# Swapping interface residues on a minibinder for an Alcanivorax stress tolerance protein

The target is a NirD/YgiW/YdeI family stress tolerance protein from Alcanivorax.

Target sequence: MKTLMAAALLILAASASADSDMLHSSADISAHTAAGTPVQLKGEILQSLGNDRYLLRDREGRIEIQLPGKLTAGQTLDPGTRLTISGEVEQTSTHPRVDAHKLHSLKSAINPASSTISY

Starting binder: SEEKERLKREIEELDRQMDETLEQMKEIYRKYGKAGLKEKYRLLDQVFRMNPRAVELRQRLAQ

Computed backbone of the complex, before any changes:
């Protein structure tokens, strides 16, 4: 006998947050967040940290990401680049980071004229 | 309210300090490249120590 049925009615209040299991903000990632937790972030590159790692700022905070070169066609991303990525949380010895598996969008803010050359 | 103004001021100060630290990191990398990575990571650690407080205050402000 599963009392989940009664608790399922509670879902109406929490269906917006707990249901996805996917995090959407750097503010939801802490030292206590389980490694492997899926996350999607939209933000701006603040600077490169080397070795395909970057500091990303979203609306609520800052987080380190690892963005393999194969996702960027080998390009190093410049500060001001806006992007949307998804991946999973990894815990390093000093702070959490997001290991990106997909790049959903990328817009360079450094060269607005380049959008006109995109033909 | 005055409490919200204090929160905004503290958030702005934290953001300013973090941005200043980020600029120092850019200068170290520009000047020393890979030889400066240890110092760059030390500065990055400072940013990650300040960031959780700024996040917390933003959450309180939105309340």
């Amino acid at each position: 006998m599963k009392t989940l049925m009664a608790a399922a009615l509670l879902i109406l209040a929490a269906s917006a947050s707990a249901d996805s299991d996917m995090l959407h903000s750097s503010a939801d990632i802490s030292a206590h967040t389980a490694a492997g937790t899926p996350v999607q972030l939209k933000g701006e590159i603040l600077q490169s940290l080397g070795n395909d790692r970057y500091l990303l700022r979203d609306r609520e905070g800052r987080i380190e990401i690892q963005l393999p070169g194969k996702l960027t066609a080998g390009q190093t991303l410049d500060p001001g680049t806006r992007l949307t990525i998804s991946g999973e949380v990894e815990q390093t010895s000093t702070h959490p980071r997001v290991d990106a598996h997909k790049l959903h969008s990328l817009k360079s803010a450094i060269n607005p004229a380049s959008s006109t050359i995109s033909y | 309210s005055e409490e919200k103004e204090r929160l905004k001021r503290e958030i702005e100060e934290l953001d300013r300090q973090m941005d200043e630290t980020l600029e120092q990191m850019k200068e170290i990398y520009r000047k020393y490249g890979k030889a400066g990575l240890k110092e760059k990571y030390r500065l990055l650690d400072q940013v990650f120590r300040m960031n959780p407080r700024a996040v917390e205050l933003r959450q309180r402000l939105a309340q």

All structures and outcomes here were computed, and none was measured in an experiment.

## 1. Y41A + F48D

Both swaps were on the binder's second helix. Tyr41 had hydrogen-bonded to target Arg53, and Phe48 had rested against target Leu55, Ile63, Glu64 and His95. The variant ranked far worse than the starting design and could not be placed reliably. Losing either ring could have hurt, as could putting a carboxylate near target Glu64.

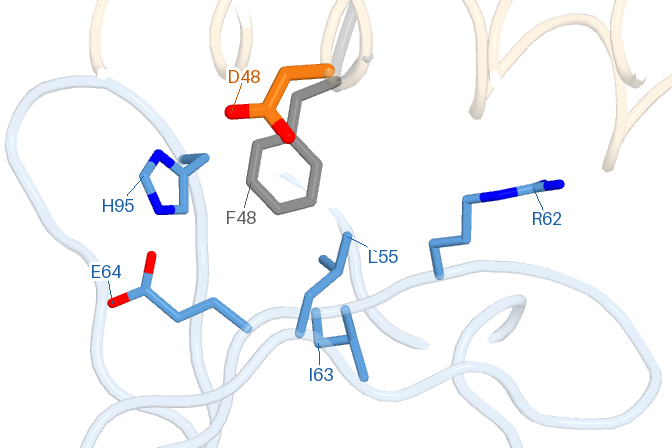
F48D laid onto the earlier pose near target Leu55, Ile63, Glu64 and His95, with the old side chain gray, the new one orange and target residues blue. In every panel, a dashed line is a polar contact in that particular model; the description keeps to bonds found in a majority of the models.

## 2. L22G + V55Y

Leu22, on the first helix, had touched target Leu55 and hydrogen-bonded through backbone to target Gln47. The binder's Val55, on the second helix, had leaned on target Ala27. This was a much poorer predicted binder, with an uncertain binding mode. Glycine removes nonpolar surface and tends to loosen helices, while tyrosine may have been too bulky.

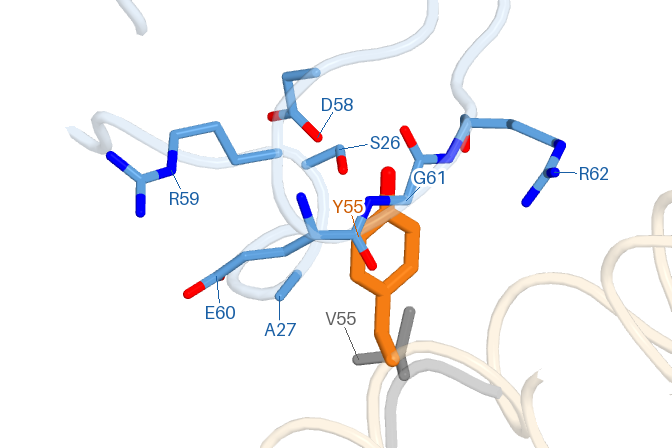
V55Y overlaid on the earlier pose beside target Ala27 and the stretch from Asp58 to Arg62.

## 3. D15T + R58E

Asp15, on the first helix, had formed a salt bridge with target Arg62. Arg58, on the second, had lain against target Glu60, close to the like charge of Arg62.

The modelled interaction got much weaker. Thr15 only grazed Arg62, and Glu58 found no lasting partner. The binder's Asp19 also lost its salt bridge to Arg62, although its Asn51 gained a hydrogen bond there. The lost charge pairs and an acid placed near Glu60 were both plausible causes.

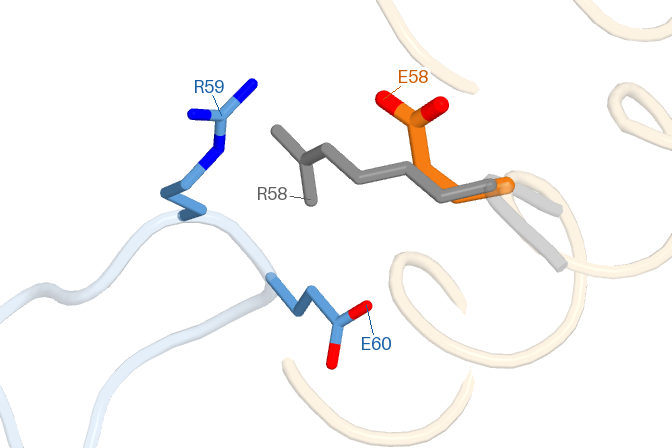
R58E with target Arg59 and Glu60.

## 4. L22W

This swap put tryptophan where the binder's Leu22 had met target Gln47 and Leu55. The variant was far inferior by the score, and no dependable complex emerged. Since tryptophan is also hydrophobic, the likely problem was fitting its broad, rigid ring against the target's strands.

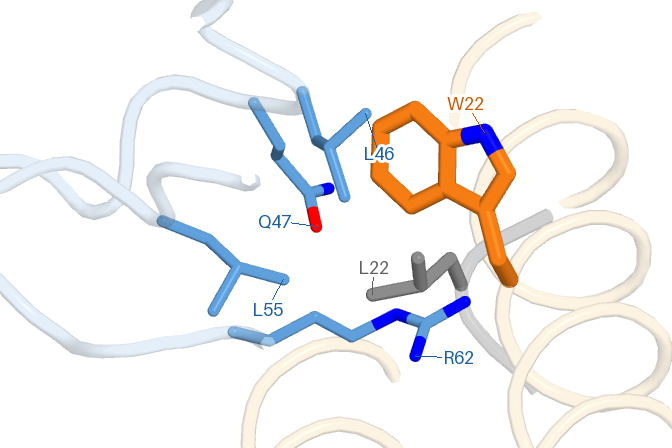
L22W among target Leu46, Gln47, Leu55 and Arg62.

## 5. R58I

The binder's Arg58, which had sat against target Glu60 and near target Arg62, became isoleucine. The variant ranked much worse and had no convincing docked position. Removing the possible repulsion from Arg62 did not pay off, perhaps because a long, positive side chain suited the neighboring Glu60.

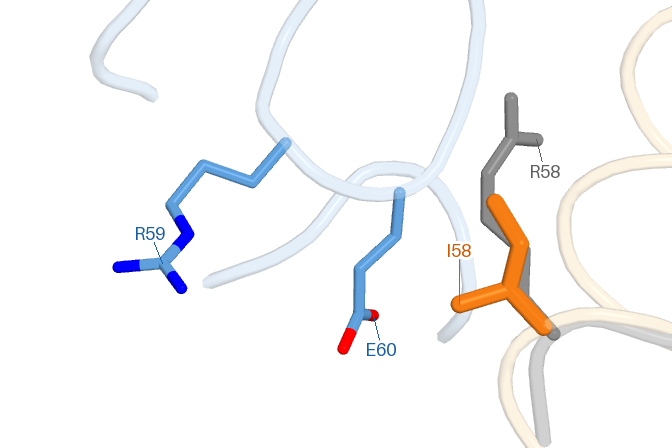
R58I laid onto the earlier pose next to target Arg59 and Glu60.

## 6. N51W

The binder's Asn51, on the second helix, had touched target Arg62 and hydrogen-bonded to its backbone. With tryptophan there, predicted binding became far weaker and the placement was unreliable. A small amide can reach an exposed backbone group in a way that a bulky indole probably could not.

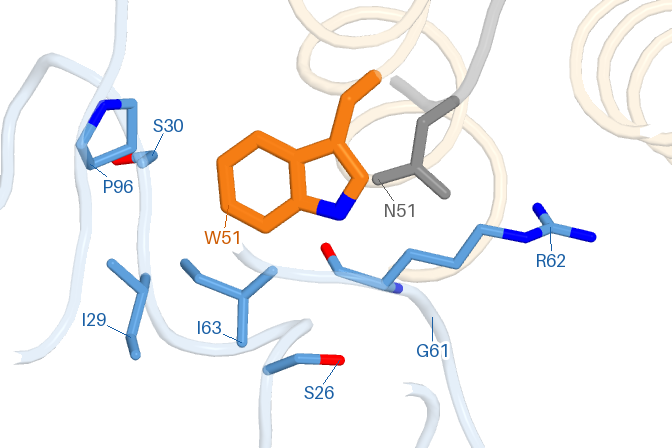
N51W with target Gly61, Arg62, Ile63 and their neighbors.

## 7. F48I + V55L

Both swaps kept the binder hydrophobic, one where Phe48 had covered target Leu55, Ile63, Glu64 and His95, the other where Val55 had touched target Ala27. The result was a far poorer predicted binder with no trustworthy pose. Shape apparently mattered at one or both sites.

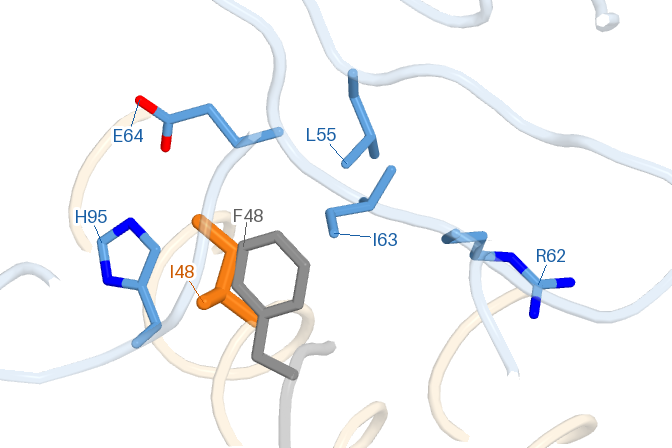
F48I facing target Leu55, Arg62, Ile63, Glu64 and His95.

## 8. L22M + K40F

The binder's Leu22 had contacted target Gln47 and Leu55. Lys40, on the second helix, had lain against target Leu49 and hydrogen-bonded to the backbone of target Ser48.

The variant was superior by the score and became the current lead. Met22 settled against Leu46 and Leu55 of the target, and Phe40 against Leu49. The hydrogen bonds at both positions disappeared, as did the contact between binder Met25 and target Gln47. Better nonpolar coverage of the leucines probably outweighed those losses, though this variant alone could not assign the credit.

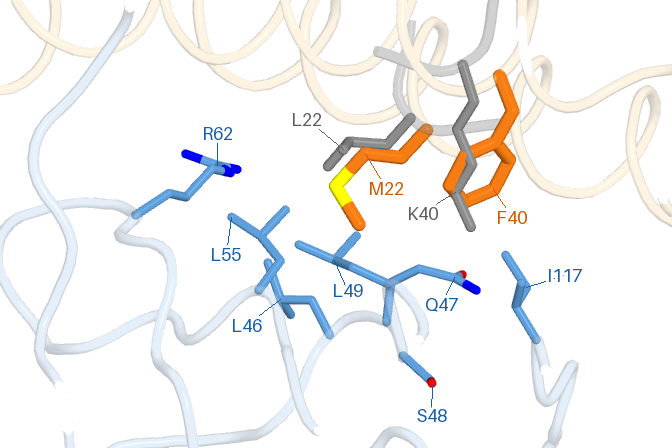
L22M and K40F alongside target Leu46, Gln47, Ser48, Leu49 and Leu55.

## 9. K34L + N51Y

In the current lead, Lys34 on the second helix had no consistent target contact, while Asn51 still held the backbone of target Arg62. The variant ranked far worse, and its binding mode was unresolved. Tyr51 was the likelier culprit, given the earlier result with tryptophan, but Leu34 could not be cleared.

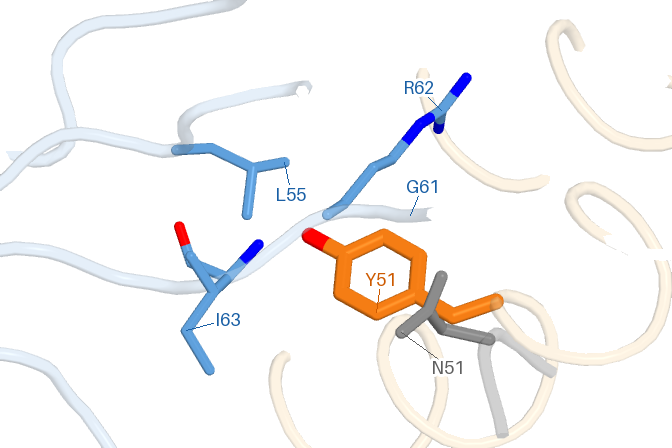
N51Y near target Leu55, Gly61, Arg62 and Ile63.

## 10. L44R

Leu44, on the binder's second helix, had rested on target Leu49. With arginine in its place, the modelled interaction got stronger, and this variant became the current lead, keeping Met22 and Phe40.

Arg44 formed a salt bridge with target Glu64 and lay against target His95. The binder's Asp45 also picked up target Thr94, and its Phe48 added target Arg62. The new charge pair and wider contact probably more than paid for bringing Arg44 close to the positive target Arg53.

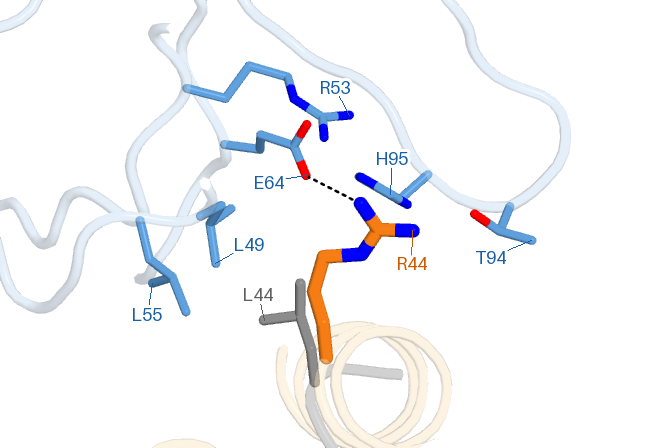
L44R with target Leu49, Arg53, Glu64, Thr94 and His95.

## 11. F40Y

This swap added a hydroxyl to the binder's Phe40, which had sat on target Leu49. The variant was far inferior to the current lead by the score. Yet Tyr40 kept that contact and added hydrogen bonds to target Gln47 and the backbone of target Ser48. The contacts did not explain the drop, a reminder that extra hydrogen bonds need not improve a design.

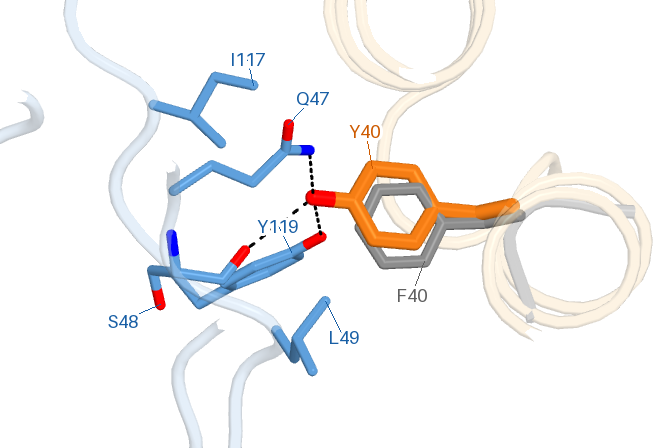
F40Y beside target Gln47, Ser48 and Leu49.

## 12. K26Q + F48D

Lys26, on the binder's first helix, had touched target Gln47, and Phe48 had spanned target Arg62, Ile63, Glu64 and His95. Predicted binding was much weaker, with no credible docking. This second poor result with Asp48 pointed toward the loss of the ring, although both times another swap came with it.

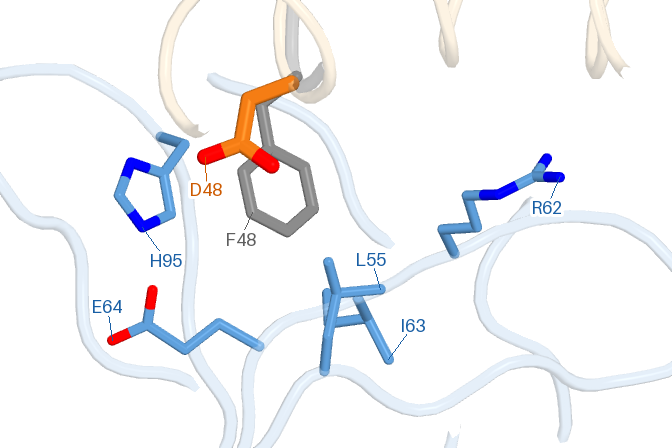
F48D superimposed on the earlier pose near target Arg62, Ile63, Glu64 and His95.

## 13. F40H + N51L

The binder's Phe40 had covered target Leu49, and its Asn51 had bonded to the backbone of target Arg62. The variant ranked much worse and could not be positioned with confidence. Histidine is a more polar partner for leucine, and a leucine side chain cannot hydrogen-bond, so either mismatch could have been responsible.

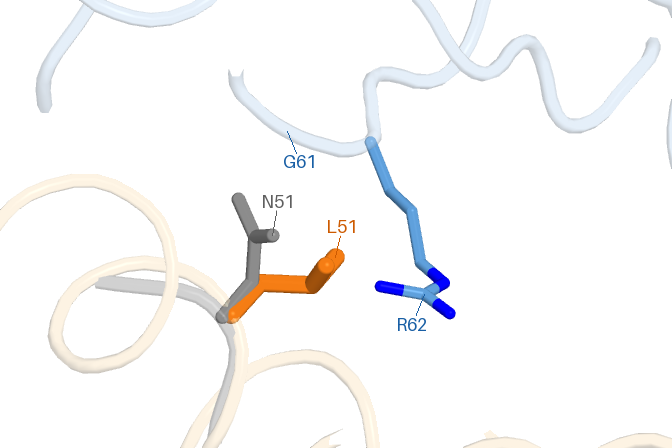
N51L laid onto the earlier pose by target Gly61 and Arg62.

## 14. F40L + R44V

These swaps shrank the binder's Phe40, which had touched target Leu49, and Arg44, which had engaged target Glu64 and His95. This was a much poorer predicted binder.

Leu40 and Val44 both contacted Leu49. Binder Tyr41 gained contacts with target Leu49 and Arg53 and a hydrogen bond to the target's Asn51, while binder Lys26 lost target Gln47. Giving up the Glu64 salt bridge was a likely cost, and the smaller residue at 40 may have added to it.

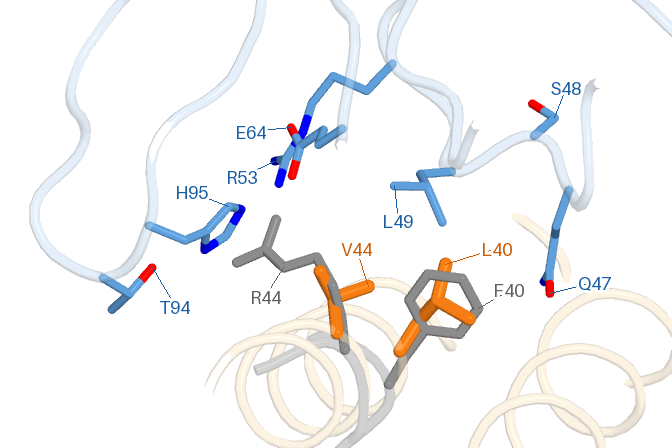
R44V and F40L with target Leu49, Arg53, Glu64 and His95.

## 15. M22K

The binder's Met22 had nestled against target Leu46 and Leu55. With lysine there, the modelled interaction got far weaker and the pose became uncertain. Lysine is similarly long and flexible, so the probable trouble was its charge between two leucines.

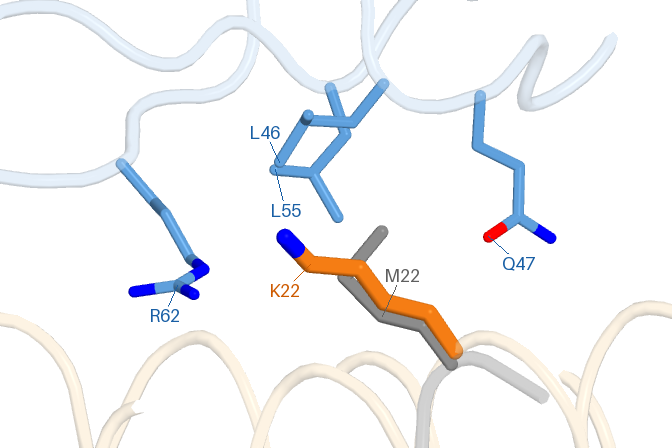
M22K overlaid on the earlier pose near target Leu46, Gln47 and Leu55.

## 16. D15L + M25W

On the binder's first helix, Asp15 had paired with target Arg62, while Met25 had only brushed target Gln47 and Leu49. The variant was far inferior by the score and yielded no reliable complex. Leucine could not keep the salt bridge, and tryptophan may have crowded the interface.

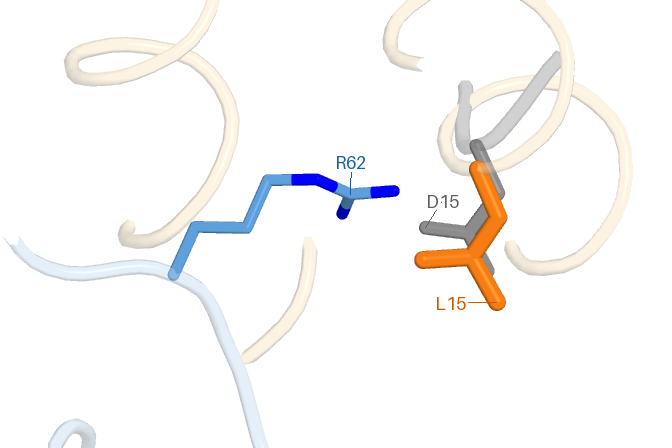
D15L laid onto the earlier pose opposite target Arg62.

## 17. M22W + Y41F

The binder's Met22 had touched target Leu46 and Leu55, and its Tyr41 had hydrogen-bonded to target Arg53 and the backbone of Leu49. The variant ranked far worse, without a well-defined placement. Tryptophan at 22 had already fared badly alone, so the cost of removing the tyrosine hydroxyl stayed unknown.

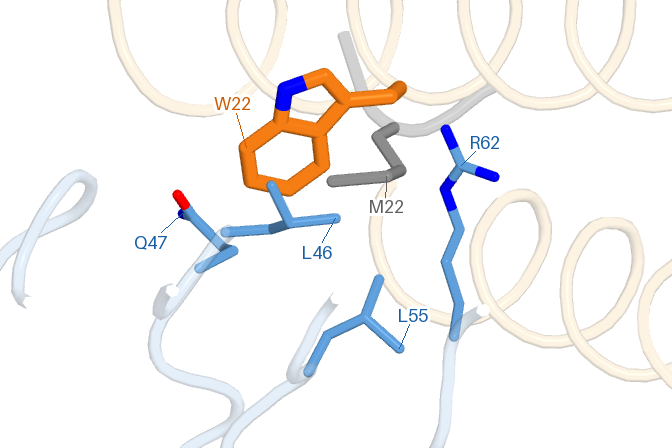
M22W among target Leu46, Gln47, Leu55 and Arg62.

## 18. M22L

This swap restored the original leucine where the binder's Met22 had met target Leu46 and Leu55. The variant ranked about level with the current lead, which was kept. Leu22 touched the same two residues, so either medium-sized nonpolar side chain seemed to fit. That suggested K40F had supplied the gain in variant 8, although this comparison was made with Arg44 present.

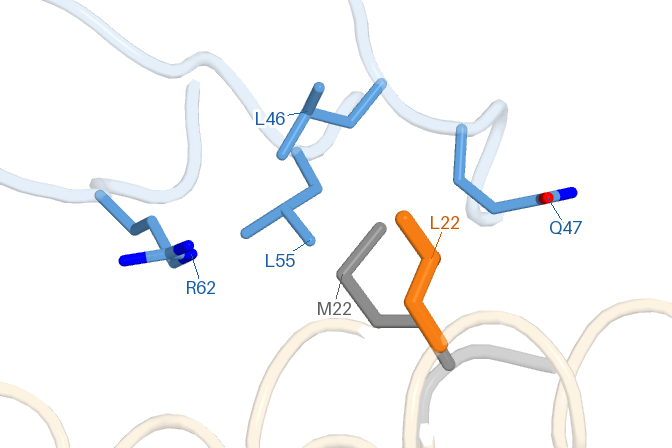
M22L against target Leu46 and Leu55.

## 19. R58Q

The binder's Arg58, still against target Glu60 and near target Arg62, became a neutral glutamine. The variant was a far poorer predicted binder. It docked differently, with Gln58 touching target Gly61 and Arg62 and hydrogen-bonding to both the side chain and backbone of Arg62. As with glutamate and isoleucine, the positive charge beside Glu60 was gone, and it may have helped to hold the original pose.

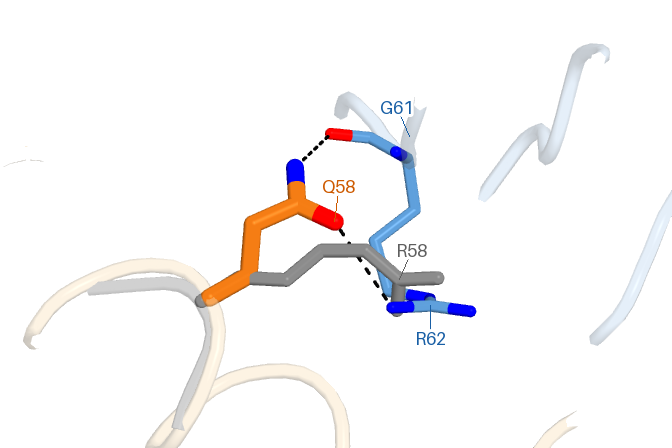
R58Q with target Gly61 and Arg62, the old binder laid onto the new pose.

## The final design

The best design was variant 10, carrying L22M + K40F + L44R. It ranked far better than the start, and its interface was predicted with confidence.

Final binder: SEEKERLKREIEELDRQMDETMEQMKEIYRKYGKAGLKEFYRLRDQVFRMNPRAVELRQRLAQ

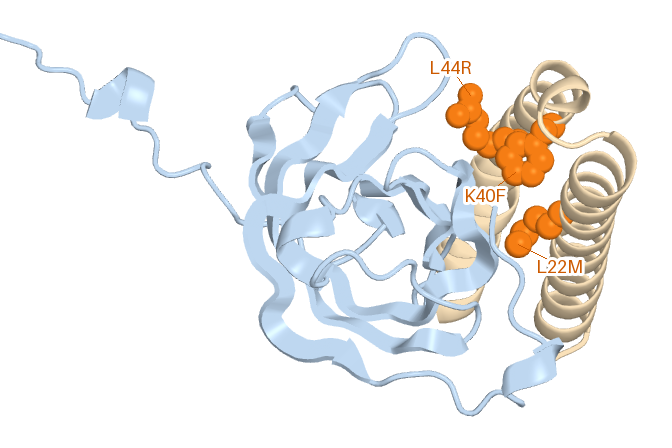
The whole final complex, with the target pale blue, the binder pale orange and the side chains that differ from the start as orange spheres.

## What this target wants from a binder

The predictions favored nonpolar cover for the target's strand leucines. That meant methionine or leucine at binder position 22, against Leu46 and Leu55, and phenylalanine at 40, against Leu49. Tryptophan and lysine at 22, and tyrosine at 40, were strongly disfavored.

Around target Glu60, Arg62 and Glu64, they favored complementary charges and a backbone hydrogen bond. The binder's Arg44 paired with Glu64 and its Arg58 lay beside Glu60, each despite a nearby target arginine. Binder Asp15, Met18, Asp19 and Asn51 gathered around Arg62, and every variant that replaced Asn51 or Arg58 ranked far worse.

The predictions also supported keeping binder Phe48 over target Ile63 and His95, Tyr41 by target Arg53, and Val55 on target Ala27. These, like Asp15, were only changed in pairs, so their individual importance was less certain. The moves to avoid were adding bulky rings at 22 or 51, removing the charges that matched the target's, and choosing a swap just because it added hydrogen bonds.